User: A tryptophan sits on a strand of my target, a SnoaL-like domain-containing protein from saccharomyceta, beside a helix bearing both charges. What does this site want from a 69-residue minibinder?

The target sequence: MADQAKIIEQLQKRLQILEDKNELQTLLNAYCTTADSKDWKGYADTYIEDGPIMTFESWGDIVGKEAILKAASVEAQFEGLQHTMTNMEFKVDGSDKATGTAYLWFCATPETAKPEIHYAFGGPYRFEFQRTAQGWRIAHMWMKKIWAQGTDTKKVFGGA

The starting binder: GPTKAELENMAFQLFLAAAANEVTEDDLALARELAERYPDNQVIRTFIRQFFRIDDAYQRGEVPEGGAA

Here is the predicted structure of the unmutated complex.
């Protein structure tokens, strides 16, 4: 009885960690797909409700879901958007906080009929996450641009 | 007078101008006015804070111009 209860508790803990990592990956996929489909409300909903932070080196800290939604929506002026995250790594311990890293490959195409004309960039992400009543959400996102290709003809990514 | 949403959009447009290194004297005056009049508006505060930080960096030559290449 006591030994069985302890084994069940240990298995539940392991399962929680695996489920947390899977949910965090799903969350970051939603970050990408909502932005790419210009679902800016869905994009903002990947963040926590109170005081989330989006940080780019040149933009600094953009604080609050409403401000984050506004900042992200500058991308709406491009016909084609593609965010791809690779090498996702998460640190979870069963608590309501987690961290993660990934790498961005991003491309914005003003006119998809002329796909050779685009601006692309990438670099490492860092994330802090919080477990909420609605599931895991981003509390703080940092992204550092380490490479770029093409021309930002709309001048929306110069500092990001 | 302007709505809350219109004021927040003004702050956002100022921030975009700073990010593009296209800040004018009128922009500086408006940013100061928004900061003075609306210190408790979180959206205005976040964008105006970054407006001044970015413009100051450009004035010191510490941020490359967003470049066509």

Advisor: Binder helices 1 and 3 begin against the target's strand around Trp59 and its helix from Glu66 to Val74. Every structure and effect here is computed, with no experimental confirmation. Each step mutates the reference, meaning the best binder so far.

User: Characterise the binding outcome of p.Phe12Leu + p.Gln50Leu + p.Glu65Asp.

Advisor: Improved binding is predicted, making this the reference. Leu12 keeps target Val74 but gives up Lys70 and Ala71. Leu50 trades glutamine's backbone hydrogen bond for a fit along target Gly60, Asp61 and Ile62. Asp65, where glutamate had no steady partner, forms a salt bridge with target Lys145 and hydrogen-bonds to the Gly159 backbone. The pose also shifts, and no single mutation can take the credit.

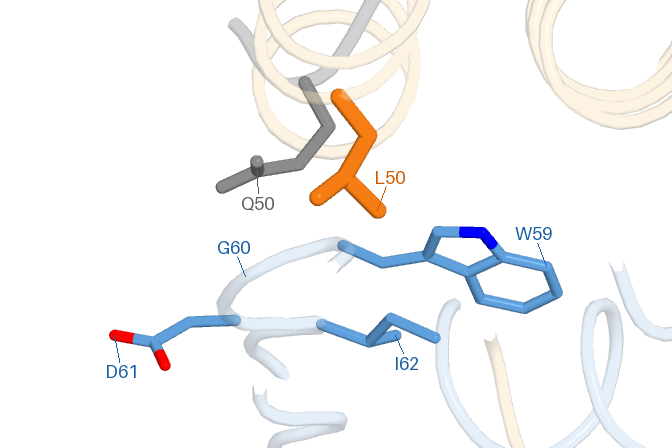
p.Gln50Leu beside target Trp59 to Ile62, with the old side chain gray, the new orange and target residues blue. In every panel, a dashed line is a polar contact in that particular model; only those that persist from model to model count as bonds in the text.

User: Is p.Phe47Lys + p.Arg53Gly a weaker or stronger partner?

Advisor: Far weaker, it appears, with no reliable pose. In the reference, Phe47 covers target Ala67, Lys70 and Ala71, while Arg53 hydrogen-bonds to the target's Trp59 backbone. Lysine would put like charge beside Lys70, and glycine removes a side chain and can loosen the helix.

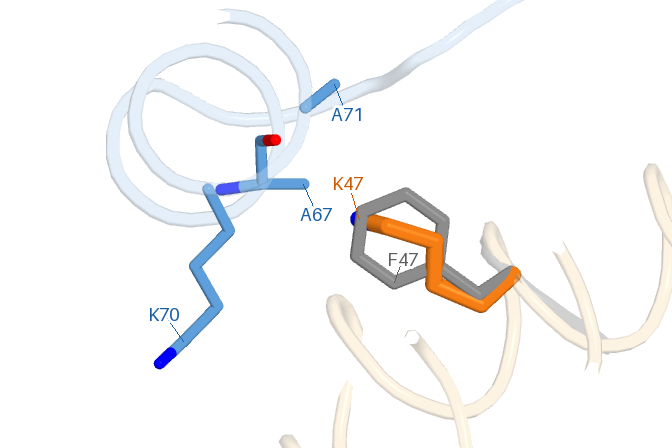
p.Phe47Lys, laid onto the earlier pose, with target Ala67, Lys70 and Ala71.

User: Quick check on p.Glu8Gln + p.Phe47Val: gain, loss or wash?

Advisor: A large predicted loss, and the placement becomes uncertain. Glu8 lies against target Lys70 but near Glu66, so neutralising it could cut either way. Valine is probably too short to replace the ring of Phe47.

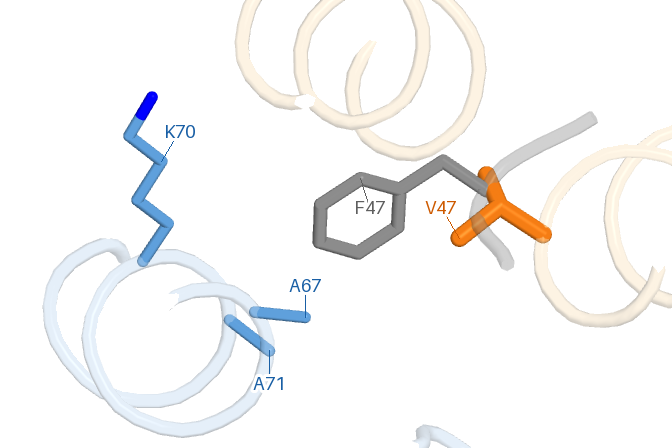
p.Phe47Val facing target Ala67, Lys70 and Ala71.

User: Should I expect p.Thr46Trp to leave binding intact or change it?

Advisor: Expect a change, much for the worse, with no dependable pose. Thr46 nestles against target Ile62 and Ala67 and hydrogen-bonds to the Val63 backbone. Tryptophan lacks that hydroxyl and is probably too bulky.

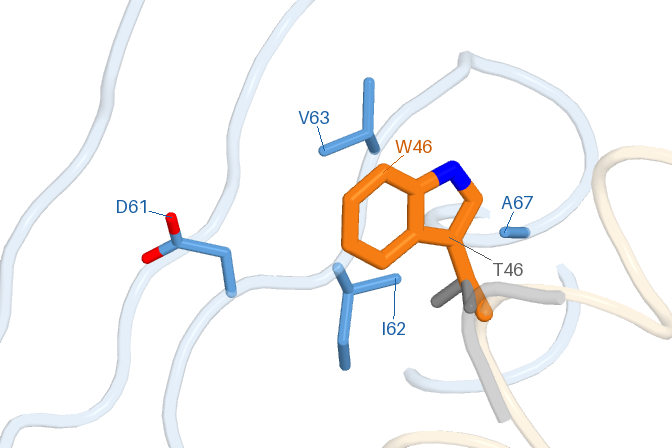
p.Thr46Trp near target Asp61, Ile62, Val63 and Ala67.

User: Claim: p.Leu50Phe binds better than the reference. Agree or disagree?

Advisor: Disagree; it is predicted to bind far worse and finds no convincing pose. Leu50 lies along target Gly60 to Ile62, where a rigid ring may not fit. Being hydrophobic seems insufficient here.

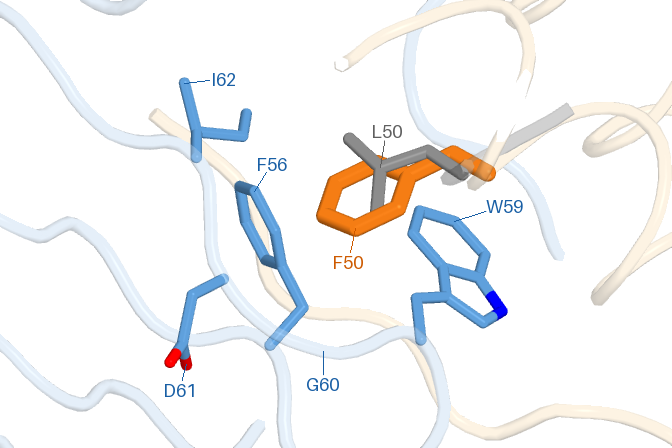
p.Leu50Phe with target Phe56 and Trp59 to Ile62.

User: How would you characterise p.Ala5Glu?

Advisor: Predicted binding improves, so it is carried forward. Alanine had no lasting contact, whereas glutamate forms a salt bridge with target Lys70, and binder Asn9 gains a hydrogen bond to that lysine. These apparently outweigh repulsion from nearby target Glu66.

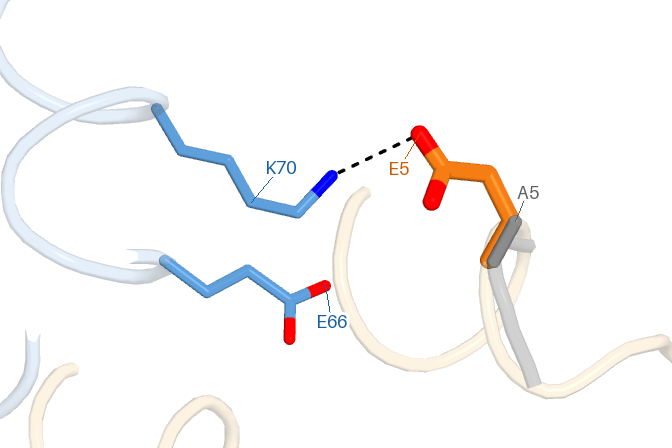
p.Ala5Glu with target Glu66 and Lys70.

User: Is p.Glu22Lys + p.Arg53Ala weaker or stronger?

Advisor: Much weaker, by prediction. Reversing the charge at 22 breaks a salt bridge with target Lys155. Ala53 only grazes target Trp59 and loses arginine's hydrogen bond to its backbone. Binder Glu5 also loses its salt bridge, so several causes are plausible.

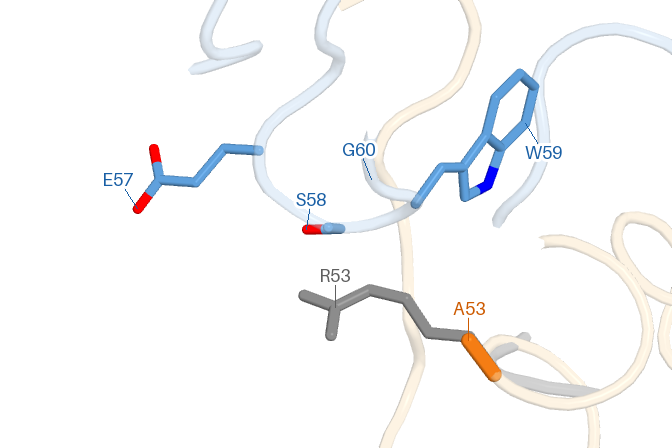
p.Arg53Ala beside target Glu57 to Gly60.

User: Gain, loss or wash for p.Arg53Tyr + p.Gly66Val + p.Gly67Arg?

Advisor: A heavy modelled loss. Tyr53 lets go of target Trp59. The binder's Gly66 had backbone hydrogen bonds to target Lys145 and Phe157; now the pose shifts, and Val66 and Arg67 engage target Glu57, the latter through a salt bridge. The glycines may permit a loop shape that larger residues cannot adopt.

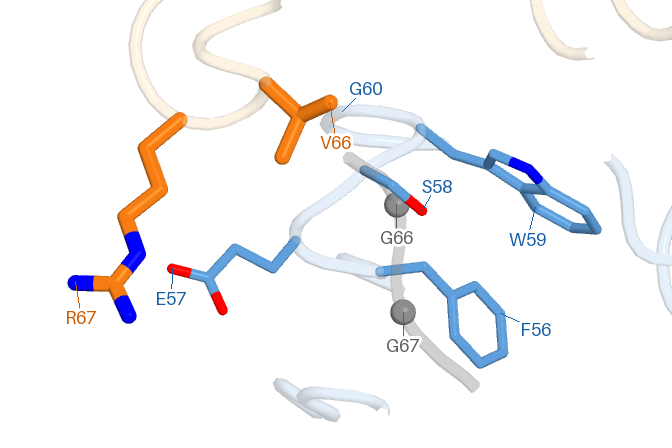
p.Gly66Val + p.Gly67Arg near target Phe56 to Gly60, with the old binder laid onto the new pose.

User: Should p.Ala19His + p.Arg53Met leave binding intact?

Advisor: No, expect it to worsen greatly. Both positions still touch target Trp59, and His19 adds target Gly158, but methionine cannot make arginine's hydrogen bond. Binder Phe15 also leaves Trp59, and the binder's loop slips off target Gly159. The lost bond or crowding by histidine could be responsible.

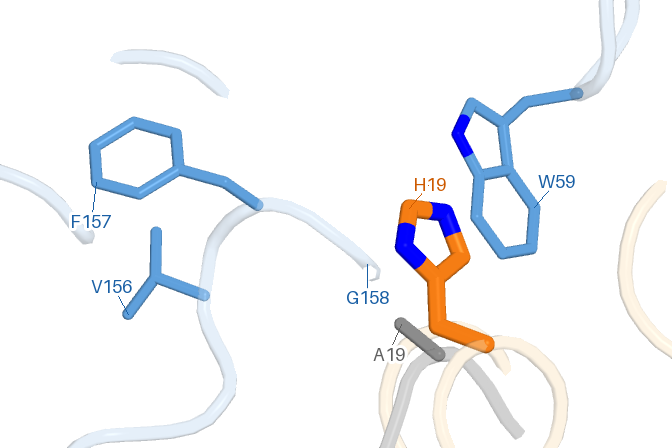
p.Ala19His with target Trp59 and Val156 to Gly158.

User: Claim: p.Asn21His + p.Glu22Tyr + p.Phe47Trp beats the reference. Agreed?

Advisor: Disagree; predicted binding is far worse, with the pose unresolved. Asn21 merely brushed target Ala160, but tyrosine removes the charge pairing Glu22 with target Lys155, and tryptophan may overfill the place of Phe47.

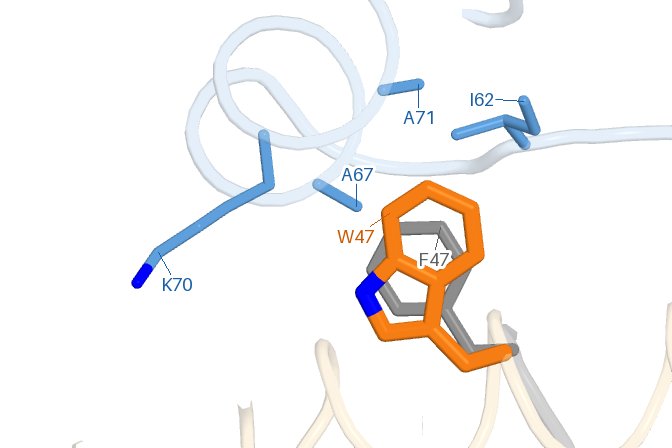
p.Phe47Trp with target Ile62, Ala67, Lys70 and Ala71.

User: Characterise p.Thr46Ile + p.Phe47Val + p.Pro64Leu.

Advisor: Severely impaired binding is predicted, without a trustworthy pose. Isoleucine lacks the hydroxyl that Thr46 offers the backbone of target Asp61 and Val63, and valine shrinks position 47. Pro64, whose backbone pairs with target Gly159, may also have stiffened the loop.

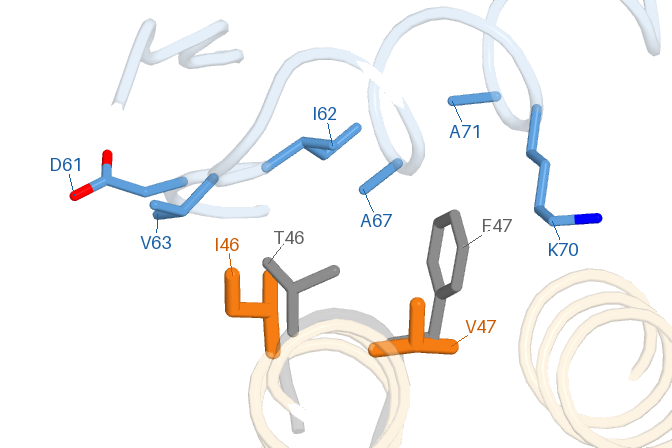
p.Thr46Ile + p.Phe47Val, laid onto the earlier pose, with target Asp61 to Val63, Ala67, Lys70 and Ala71.

User: Is p.Gln13Asp + p.Leu16Met a weaker or stronger partner?

Advisor: Stronger, it appears, and it becomes the reference. Position 13 has no steady target contact before or after. The longer, flexible Met16 keeps target Val74 and reaches Val156, while binder Phe15 regains target Ile62. That hydrophobic reach is a plausible explanation, though the step does not isolate it.

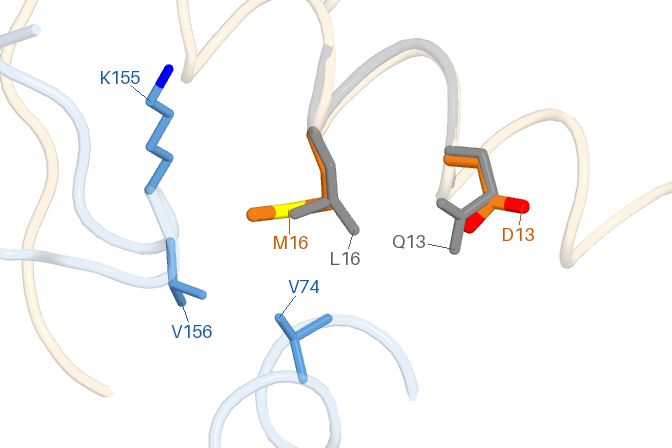
p.Leu16Met + p.Gln13Asp with target Val74, Lys155 and Val156.

User: Quick check on p.Asp65Glu: gain, loss or wash?

Advisor: A predicted wash, so Asp65 stays. Glutamate keeps the salt bridge with target Lys145 but drops the hydrogen bond to the Gly159 backbone. In this pose, either acid seems to serve.

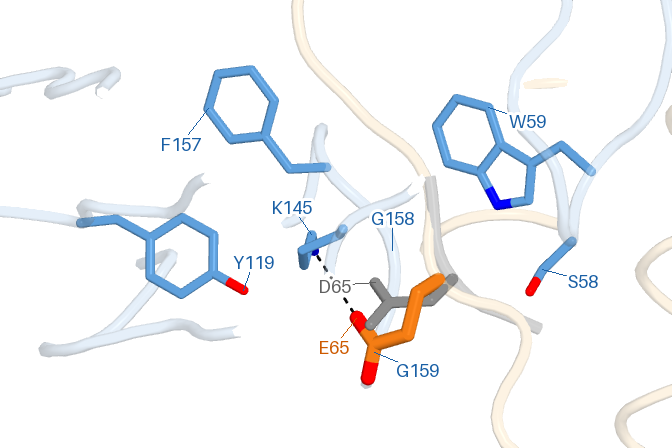
p.Asp65Glu among target residues including Lys145 and Phe157 to Gly159.

User: Should I expect p.Gln42Leu + p.Thr46Asp + p.Ala69Ser to change binding?

Advisor: Yes, the prediction is much worse. Leu42 loses glutamine's hydrogen bond to the target's Val63 backbone, although Asp46 keeps its own. Ser69 abandons the site where the binder's last residue touched target Tyr43 and Ala72 and made backbone hydrogen bonds to Tyr31, Tyr43 and Glu75. Losing either attachment could matter.

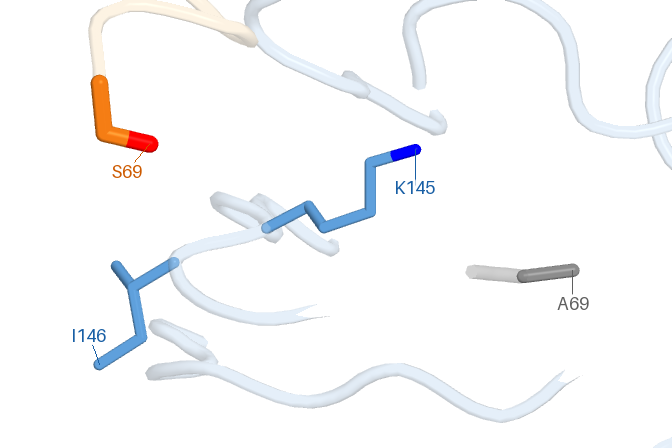
p.Ala69Ser with target Lys145 and Ile146, the old binder laid onto the new pose.

User: Claim: p.Ala19Phe + p.Gly67Asn is a better binder. Agree or disagree?

Advisor: Disagree; it is predicted to bind worse. Phe19 keeps target Trp59 and adds Gly158, and Asn67 pairs its backbone with target Phe157, where glycine made only glancing contacts. However, binder Phe15 and Leu50 lose target Ile62, and binder Ala68 loses target His83. The added bulk may displace them.

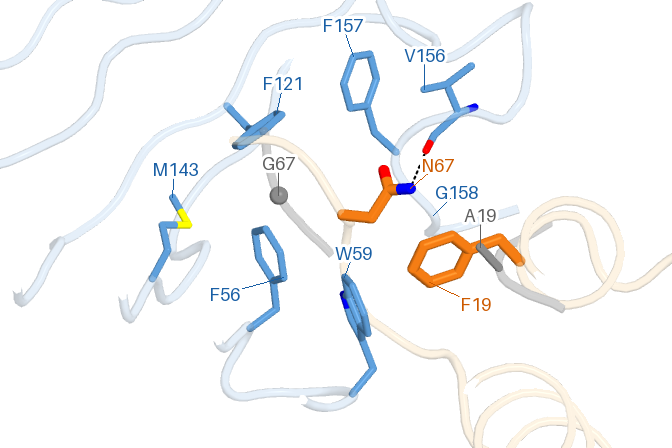
p.Gly67Asn + p.Ala19Phe among target residues including Trp59, Phe157 and Gly158.

User: Characterise p.Ala19Tyr + p.Gln42Trp + p.Ile54Val.

Advisor: Predicted binding is badly impaired, and no pose is credible. Ala19 and Ile54 both meet target Trp59, so tyrosine may crowd it while valine falls short. Tryptophan also replaces the amide with which Gln42 bonds to the target's strand.

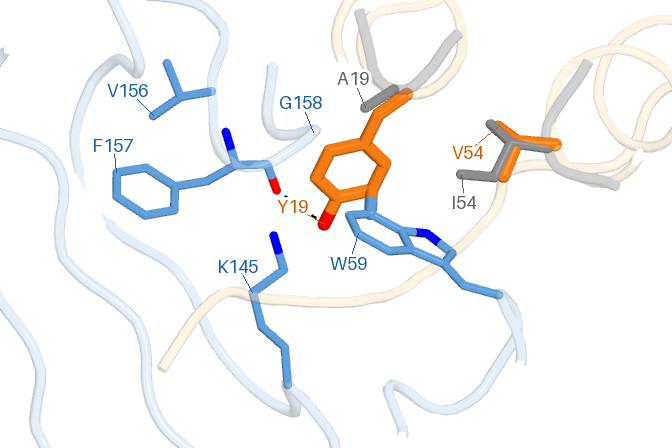
p.Ala19Tyr + p.Ile54Val with target Trp59, Lys145 and Val156 to Gly158.

User: Is p.Leu12Phe + p.Met16Leu weaker or stronger?

Advisor: Weaker, it appears. Restoring these starting residues adds target Ala71 at position 12 but loses target Val156 at 16. Binder Phe47 meanwhile trades target Ala71 for Ile62, suggesting that the rings compete for space. Either reversal could be at fault.

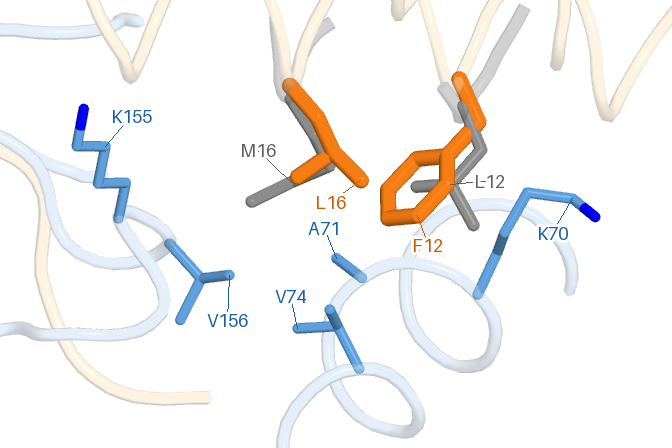
p.Leu12Phe + p.Met16Leu with target Lys70, Ala71, Val74, Lys155 and Val156.

User: Gain, loss or wash for p.Gln42Ile + p.Pro64Thr + p.Ala69Phe?

Advisor: A wash in the predictions, so the reference stands. Ile42 forfeits the hydrogen bond to target Val63, while Thr64 preserves the backbone pairing with target Gly159. Phe69 keeps its backbone bonds and settles among target Met54, Phe56, Trp59, Ile62 and Val74. Its burial may offset the losses, which include binder Met16 leaving target Val156.

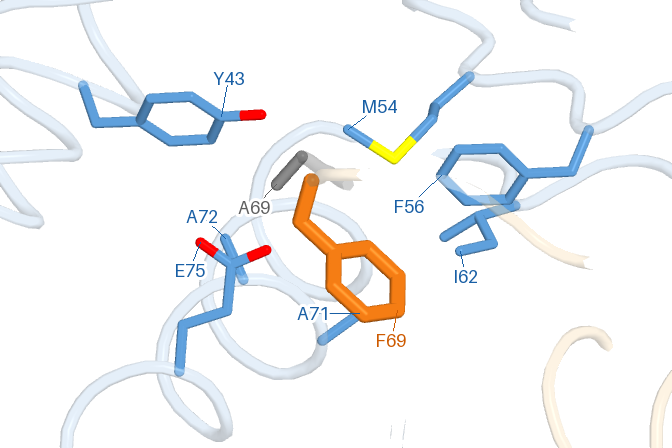
p.Ala69Phe among target residues including Met54, Phe56, Ile62 and Ala72.

User: Should I expect p.Glu5Asp + p.Arg53Phe + p.Pro64Arg to leave binding intact?

Advisor: Expect a change, far for the worse. Asp5 retains the salt bridge with target Lys70. Phe53 still touches target Trp59 but cannot hydrogen-bond to it, and Arg64 loses the pairing with target Gly159. The pose shifts, plausibly because of those missing bonds.

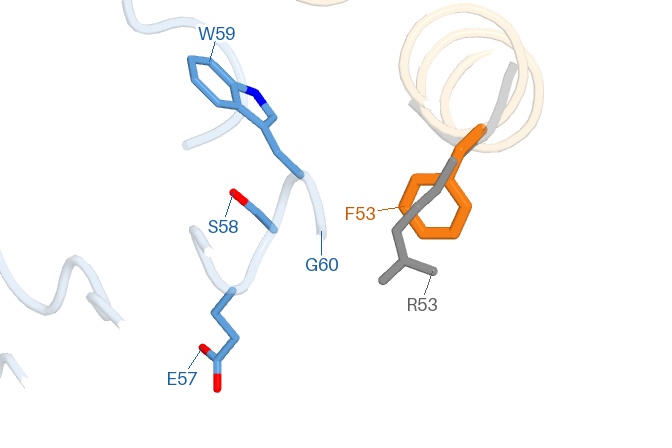
p.Arg53Phe beside target Glu57 to Gly60.

User: Which design comes out best, and what does this target want?

Advisor: The best carries p.Ala5Glu + p.Phe12Leu + p.Gln13Asp + p.Leu16Met + p.Gln50Leu + p.Glu65Asp. It is predicted to bind far better than the start, with a confidently modelled interface.

Its sequence: GPTKEELENMALDLFMAAAANEVTEDDLALARELAERYPDNQVIRTFIRLFFRIDDAYQRGEVPDGGAA

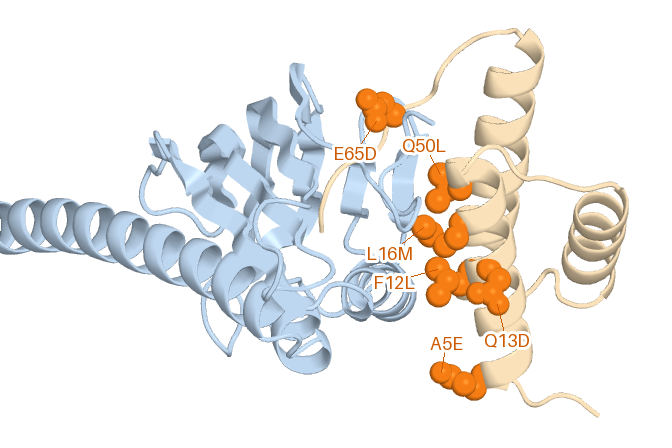
The final complex, with the target pale blue, the binder pale orange and side chains that differ from the start as orange spheres.

The predictions favor closely fitted hydrophobic side chains: binder Leu12 and Met16 at target Val74, Phe47 against the target's helix, Leu50 along its strand, and Phe15, a small Ala19 and Ile54 around target Trp59. They favor hydrogen bonds to that strand's backbone from binder Thr46 and Arg53, and acids at binder 5, 22 and 65 facing target Lys70, Lys155 and Lys145. The binder's tail seems best with glycines at 66 and 67 and alanine or phenylalanine at 69.

The clearest things to avoid are tryptophan at 46 and phenylalanine at 50, each tested alone. Every variant that replaces Phe47 or Arg53, or enlarges Ala19, is also predicted to bind worse, though always alongside other mutations.